# Reshaping a minibinder against a bacterial CGGC domain-containing protein

Target, a bacterial CGGC domain-containing protein: MSGSGNTKAGDGKKETRLIGIVQCDIAKERCSGFACINSFDKRIDAFEGYGVGIMAVPFNCGGGAGRRVGRSAAHLARVAARKTDIKKEEIVIHLSSCIVTDNGHYPPCPHLDNILEILRRQGFRVRKGSYKSKTASKRREEGRYEDFDWNGEEF

Starting binder, 91 residues: GHMTFEEFYNKLYEIVDKYDDDDDDELFDKMFDFFERLYEIEMENPNLSELEAIKLALAYFKEKNKNFSDKKFLEEFYKVVEEYIKDLAAQ

The two are predicted to dock like this:
Amino acid sequence: MSGSGNTKAGDGKKETRLIGIVQCDIAKERCSGFACINSFDKRIDAFEGYGVGIMAVPFNCGGGAGRRVGRSAAHLARVAARKTDIKKEEIVIHLSSCIVTDNGHYPPCPHLDNILEILRRQGFRVRKGSYKSKTASKRREEGRYEDFDWNGEEF
Amino acid sequence: GHMTFEEFYNKLYEIVDKYDDDDDDELFDKMFDFFERLYEIEMENPNLSELEAIKLALAYFKEKNKNFSDKKFLEEFYKVVEEYIKDLAAQ
């Protein structure tokens, strides 16, 4: 039997050269987005397992029930392809915690399913989650918020 | 011919990439005028078929671009959209 048990393509994070981090437009009225970038920089929370040399680009959801996310993700892929040798398959779109989880200010984005569907139709790799809030995590432990799988599979 | 939406999307993207300048997003923006309108129609009309939604988005796009000077781009763009319309209608 082969001793190369690490050749399976089971961790899409290792096959990634660029991530887009979609941040909720409403949350950005109060939030600089620093925590999302800091979690990525430290490879913690939803970003556990990402290797070195990965570029991270945050952008707002832009409203429109996901229409702007589709445009912004496509533009990211376009500019990456024109300025670098990064291919669309090497890009993962992370939907930040402010979109996908209960948080201290708002429930999950009511348009989450539409955002996911638009990105799927455009052929993007998508993962849920970003920064893990201590306060929100405590509320999940107390059963006040829904559980969240920080290492869930790609869409 | 059984074209998926992703294949349709990729065909239009290839046309944009073919005709767009390296430093210009004009045709990319037009492509997304079409797709954002399509998504808007679908969200506002959840019972509308994909075929009907694409026809409406195409009509919008044609009117918006009736005076656009790059006729070769428009011709190729419309050809791909009409091919997808035919494919959907055959289902």

The site was largely helical and rich in arginine, including target R67, R68, R71, R78, R82 and R121, with A74, I118 and Q122 lying among them. The binder met it mainly through helices 1 and 2 and the acidic loop between them.

All structures and binding effects here are computed estimates that experiments would have to confirm. Each design was built on the best one so far, called the template. Changes always refer to binder residues.

## Y13M + D21E

Against the starting template, Y13M + D21E likely won on predicted binding. In helix 1, Y13 had rested against target R78, whereas the flexible methionine only grazed target A74. Loop residue 21 lost its hydrogen bond to target R82, and binder D17 moved its salt bridge from R82 to R78. These contacts did not readily explain the gain. Both changes were carried forward.

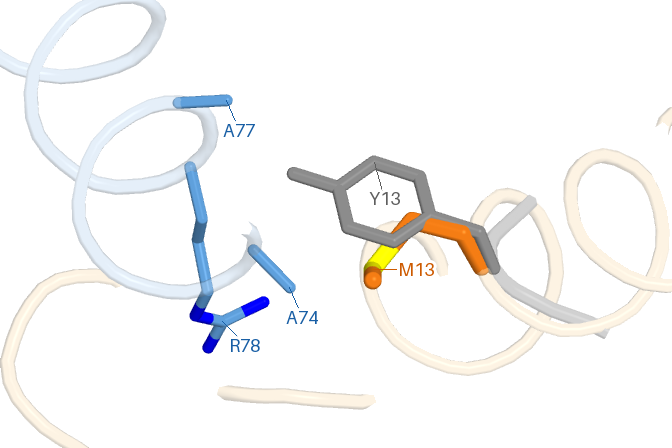
Y13M near target A74, A77 and R78, with the old side chain gray, the new one orange and target residues blue. Each close-up shows one of several predicted models, with close polar atoms joined by dashes; some don't hold up in repeat predictions, and the text doesn't count them.

## E36D + Y39V

Introduced into the template, E36D + Y39V produced a predicted loss in binding and was dropped. Both positions lay in helix 2. The shorter D36 kept the salt bridges to target R68 and R71. V39 still met target R67 and I118 but had no hydroxyl to bond with Q122, a plausible cause of the loss. Binder E50 also lost its salt bridge to target R121.

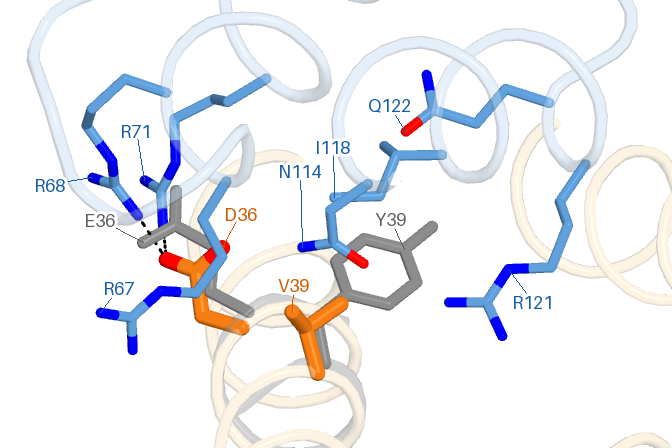
Y39V + E36D among target R67, R68, R71, N114, I118, R121 and Q122.

## E6T + D24S

With E6T + D24S, the modelled association with the target seemed to improve. In helix 1, E6 had simply leaned on target G123, while T6 hydrogen-bonded to the backbone of R121. Loop residue S24 kept the backbone hydrogen bond to target R78 and added another to R82. Either small polar residue may have helped, and both joined the template.

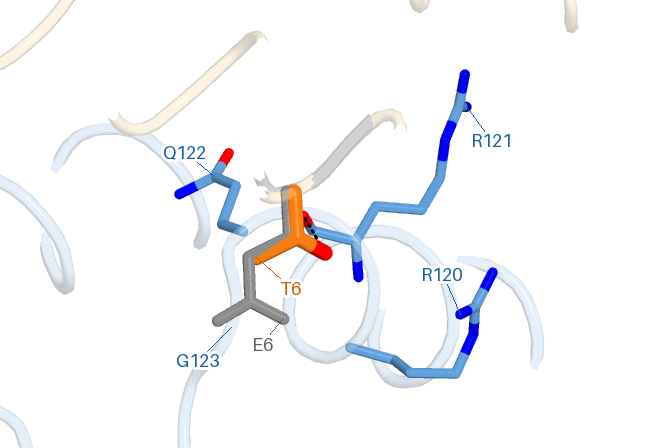
E6T beside target R120, R121, Q122 and G123.

## Y9F + D17L

Y9F + D17L, both in helix 1, likely tied with the template on predicted binding. F9 lay against target Q122 as the tyrosine had. L17 traded the salt bridge with target R78 for nonpolar contact with A81 and R82. Nearby, binder N10 gained a hydrogen bond to target K88, while S24 lost its bond to R82. Gains and losses may have cancelled, and the template stayed.

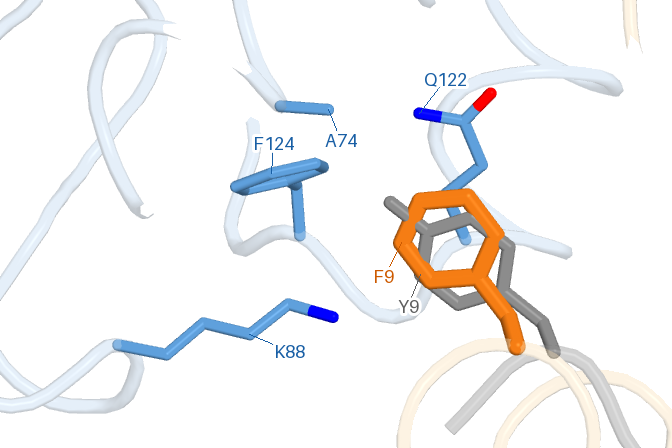
Y9F with target A74, K88, Q122 and F124.

## Y9F + L27A + M43Y

Y9F + L27A + M43Y produced no net change in computed binding and was not kept. F9 again met target Q122, and position 27 in helix 2 had no lasting target contact as either residue. Farther along that helix, Y43 kept target A65 but exchanged R67 and N114 for contact and a hydrogen bond with H111, apparently an even trade.

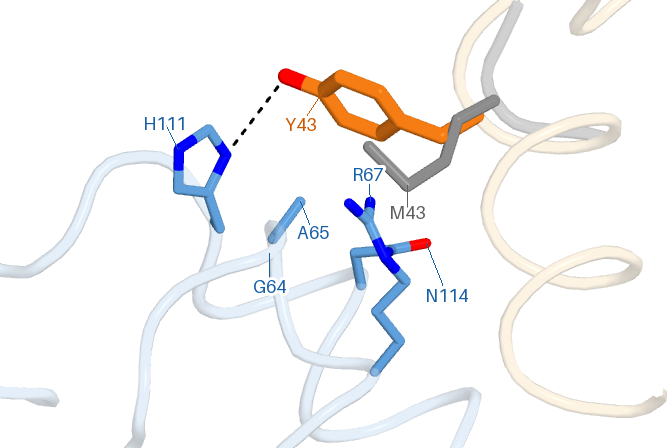
M43Y near target G64, A65, R67, H111 and N114.

## E21Y + E42G

With E21Y + E42G, predicted association deteriorated sharply, and the pair was discarded. Loop position 21 was marginal to the interface before and after. G42 gave up the salt bridge to target R121, and glycine may also have loosened helix 2. Both changes removed negative charge from a binder facing a basic surface, so either could have contributed.

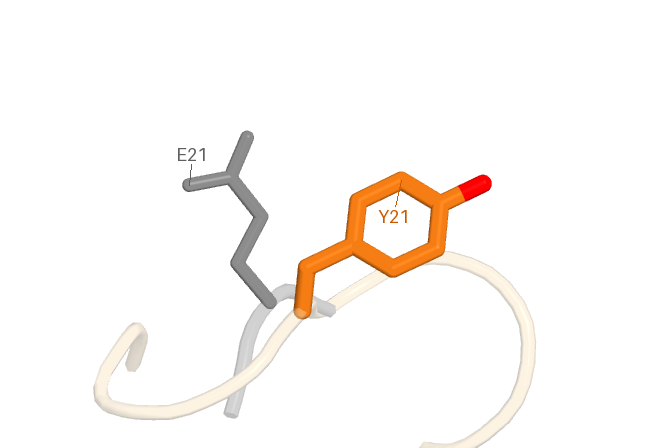
E21Y, with no target residue close enough to be drawn.

## T6V + D20E + E42Q

Against the template, T6V + D20E + E42Q likely lost on predicted binding and was set aside. Valine resembles threonine without the hydroxyl, and V6 lost the hydrogen bond to the backbone of target R121. Neutral Q42 reduced the salt bridge with R121 to a hydrogen bond. In the loop, E20 still paired with target R78 but no longer nestled against it. A looser hold on R121 was one possible explanation.

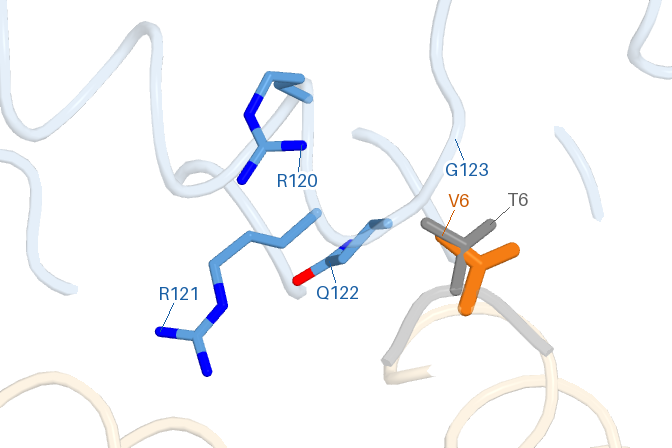
T6V beside target R120, R121, Q122 and G123.

## F5L + V16I + F28L

F5L + V16I + F28L produced a large predicted loss in binding and was rejected. In helix 1, F5 had rested on target R121 and V16 had skimmed R78. In helix 2, F28 had covered target R71, A74, H75 and R78. The new binder could not be placed reliably, leaving no contacts to compare. Losing the rings, which suit the flat faces of arginines, may have mattered, as may the added bulk at 16.

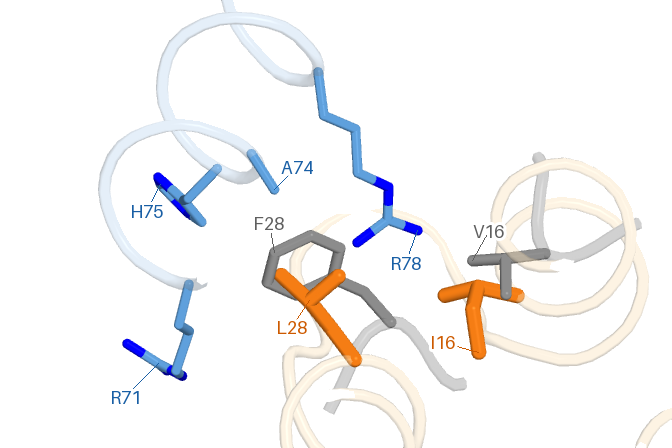
F28L + V16I with target R71, A74, H75 and R78.

## Y9F + E50L

With Y9F + E50L, modelled association seemed to hold, and the template remained. F9 stayed against target Q122. In helix 3, L50 gave up the salt bridge to target R121, while binder N10 gained a hydrogen bond to target K88 and binder M13 settled against R78. The bridge from position 50 therefore looked dispensable, or at least replaceable.

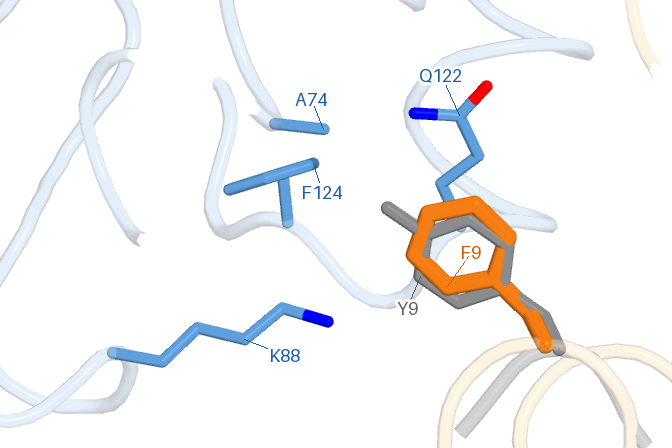
Y9F alongside target A74, K88, Q122 and F124.

## Y9F + N10D + F32M

Y9F + N10D + F32M likely beat the template on predicted binding. In helix 1, D10 turned a glancing contact with target K88 into a salt bridge. In helix 2, M32 kept target R71 and A74 but released G70 and Q122, while F9 now reached A74 as well as Q122. Since earlier designs with Y9F had tied, the new charge pair or the repacking around A74 may have made the difference. All three changes were carried forward.

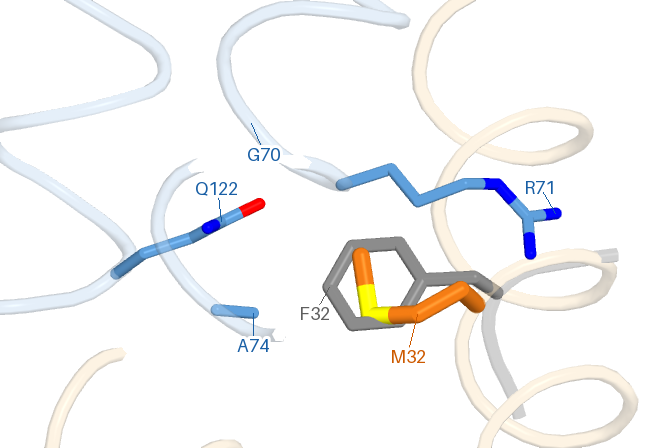
F32M facing target G70, R71, A74 and Q122.

## F9L + Y39L

Introduced into the new template, F9L + Y39L produced a predicted loss in binding and was dropped. L9 retained target Q122 but fell short of A74. L39, like valine before it, kept target R67 and I118 without the hydrogen bond to Q122, and the bridge between binder E50 and target R121 disappeared again. Binder F35 gained contact with target I118 and Q122, apparently too little to compensate.

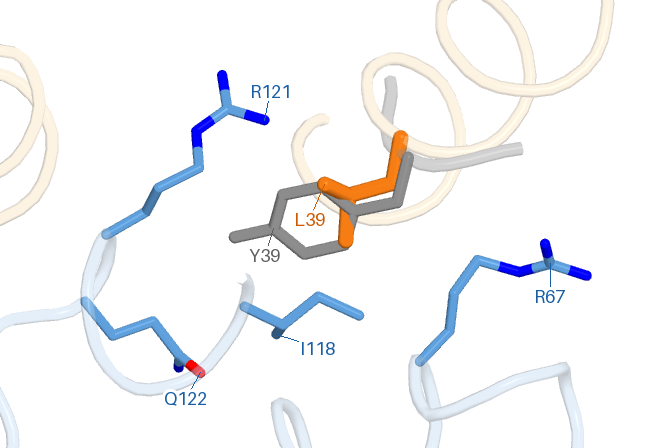
Y39L among target R67, I118, R121 and Q122.

## T6A + D17N + D23E

With T6A + D17N + D23E, computed association seemed to hold, so the template stood. A6 kept a backbone-to-backbone hydrogen bond with target R121 but lost the side-chain bond. N17 replaced salt bridges to target R78 and R82 with a hydrogen bond to R78. The longer E23 in the loop reached target K83, a new salt bridge that may have offset those losses.

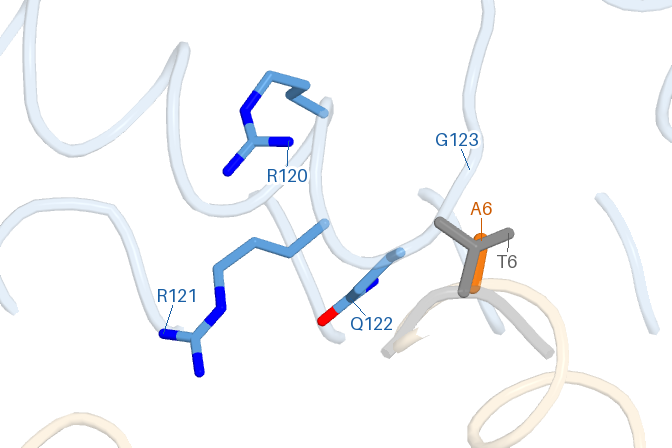
T6A beside target R120, R121, Q122 and G123.

## F9V + E21Y + E50R

F9V + E21Y + E50R likely lost to the template by a wide margin on predicted binding and was discarded. The small V9 lost hold of target A74 and Q122, and Y21 lost the backbone hydrogen bond that E21 made to target R82 in this template. R50 put a positive charge beside target R121, where an acid had paired with it. Lost packing and electrostatic repulsion were both plausible causes.

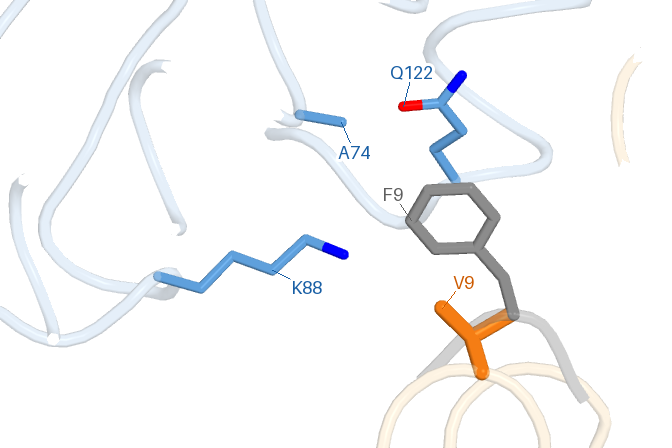
F9V with target A74, K88 and Q122.

## M13F + E36D

M13F + E36D produced no net change in predicted binding and was not adopted. F13 sat against target A74 and R78, which methionine had only brushed. D36 formed a salt bridge with target R67 in place of those with R68 and R71. The arginine cluster seemed to accept either acid, which pointed tentatively to Y39V as the cause of the earlier E36D + Y39V loss.

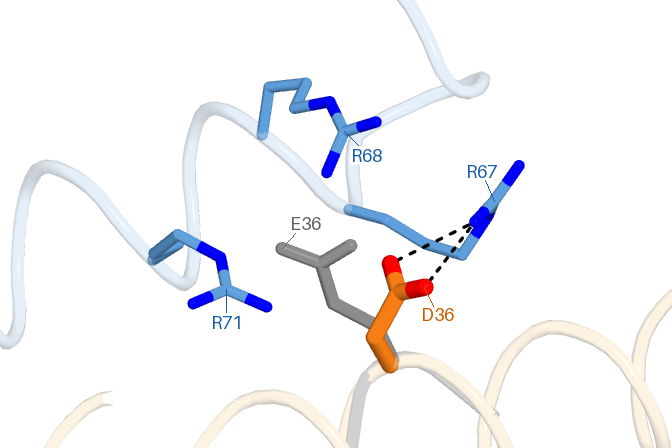
E36D facing target R67, R68 and R71.

## V16L + M32K

With V16L + M32K, predicted association deteriorated severely, and the template was retained. V16 had lain at the edge of target R78, and M32 against R71 and A74. No trustworthy complex emerged, so the new contacts were unknown. Lysine would bring positive charge to a nonpolar spot beside an arginine, though the larger residue at 16 could also have disturbed the binder.

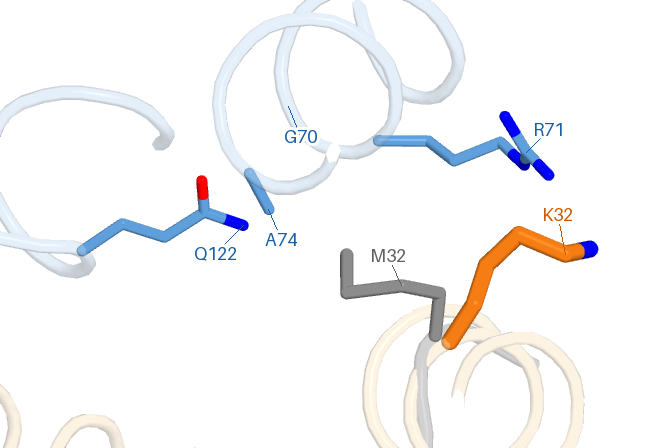
M32K near target G70, R71, A74 and Q122.

## What the predictions favor

The best design carried E6T + Y9F + N10D + Y13M + D21E + D24S + F32M. It was predicted to bind far better than the start, with a confidently modelled interface.

Final binder: GHMTFTEFFDKLMEIVDKYDEDDSDELFDKMMDFFERLYEIEMENPNLSELEAIKLALAYFKEKNKNFSDKKFLEEFYKVVEEYIKDLAAQ

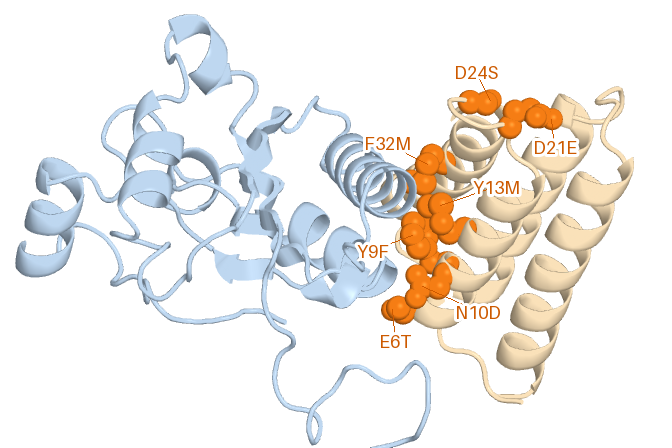
The final complex, with the target pale blue, the binder pale orange and side chains that differ from the start as orange spheres.

The predictions favored a nonpolar center ringed by acids. Binder F9, F28 and M32 gathered around target A74, while F5 rested on R121. Tyrosine looked best at binder position 39, where it both covered target I118 and hydrogen-bonded to Q122. Small polar residues suited binder positions 6 and 24.

Around that center, binder D10 paired with target K88; D17, D20, D22 and D25 with R78 or R82; D29, D33 and E36 with the R68 and R71 patch; and E42 and E50 with R121. Positions 13, 17, 23 and 43 tolerated alternatives in designs that tied.

Because changes always came in groups, the cautions remain inferences. The predictions argued against small or aliphatic replacements for the rings at binder positions 5, 9, 28 and 39, larger residues at 16, tyrosine at 21, loss of the acid at 42, and positive charge at 32 or 50, close to the target's arginines.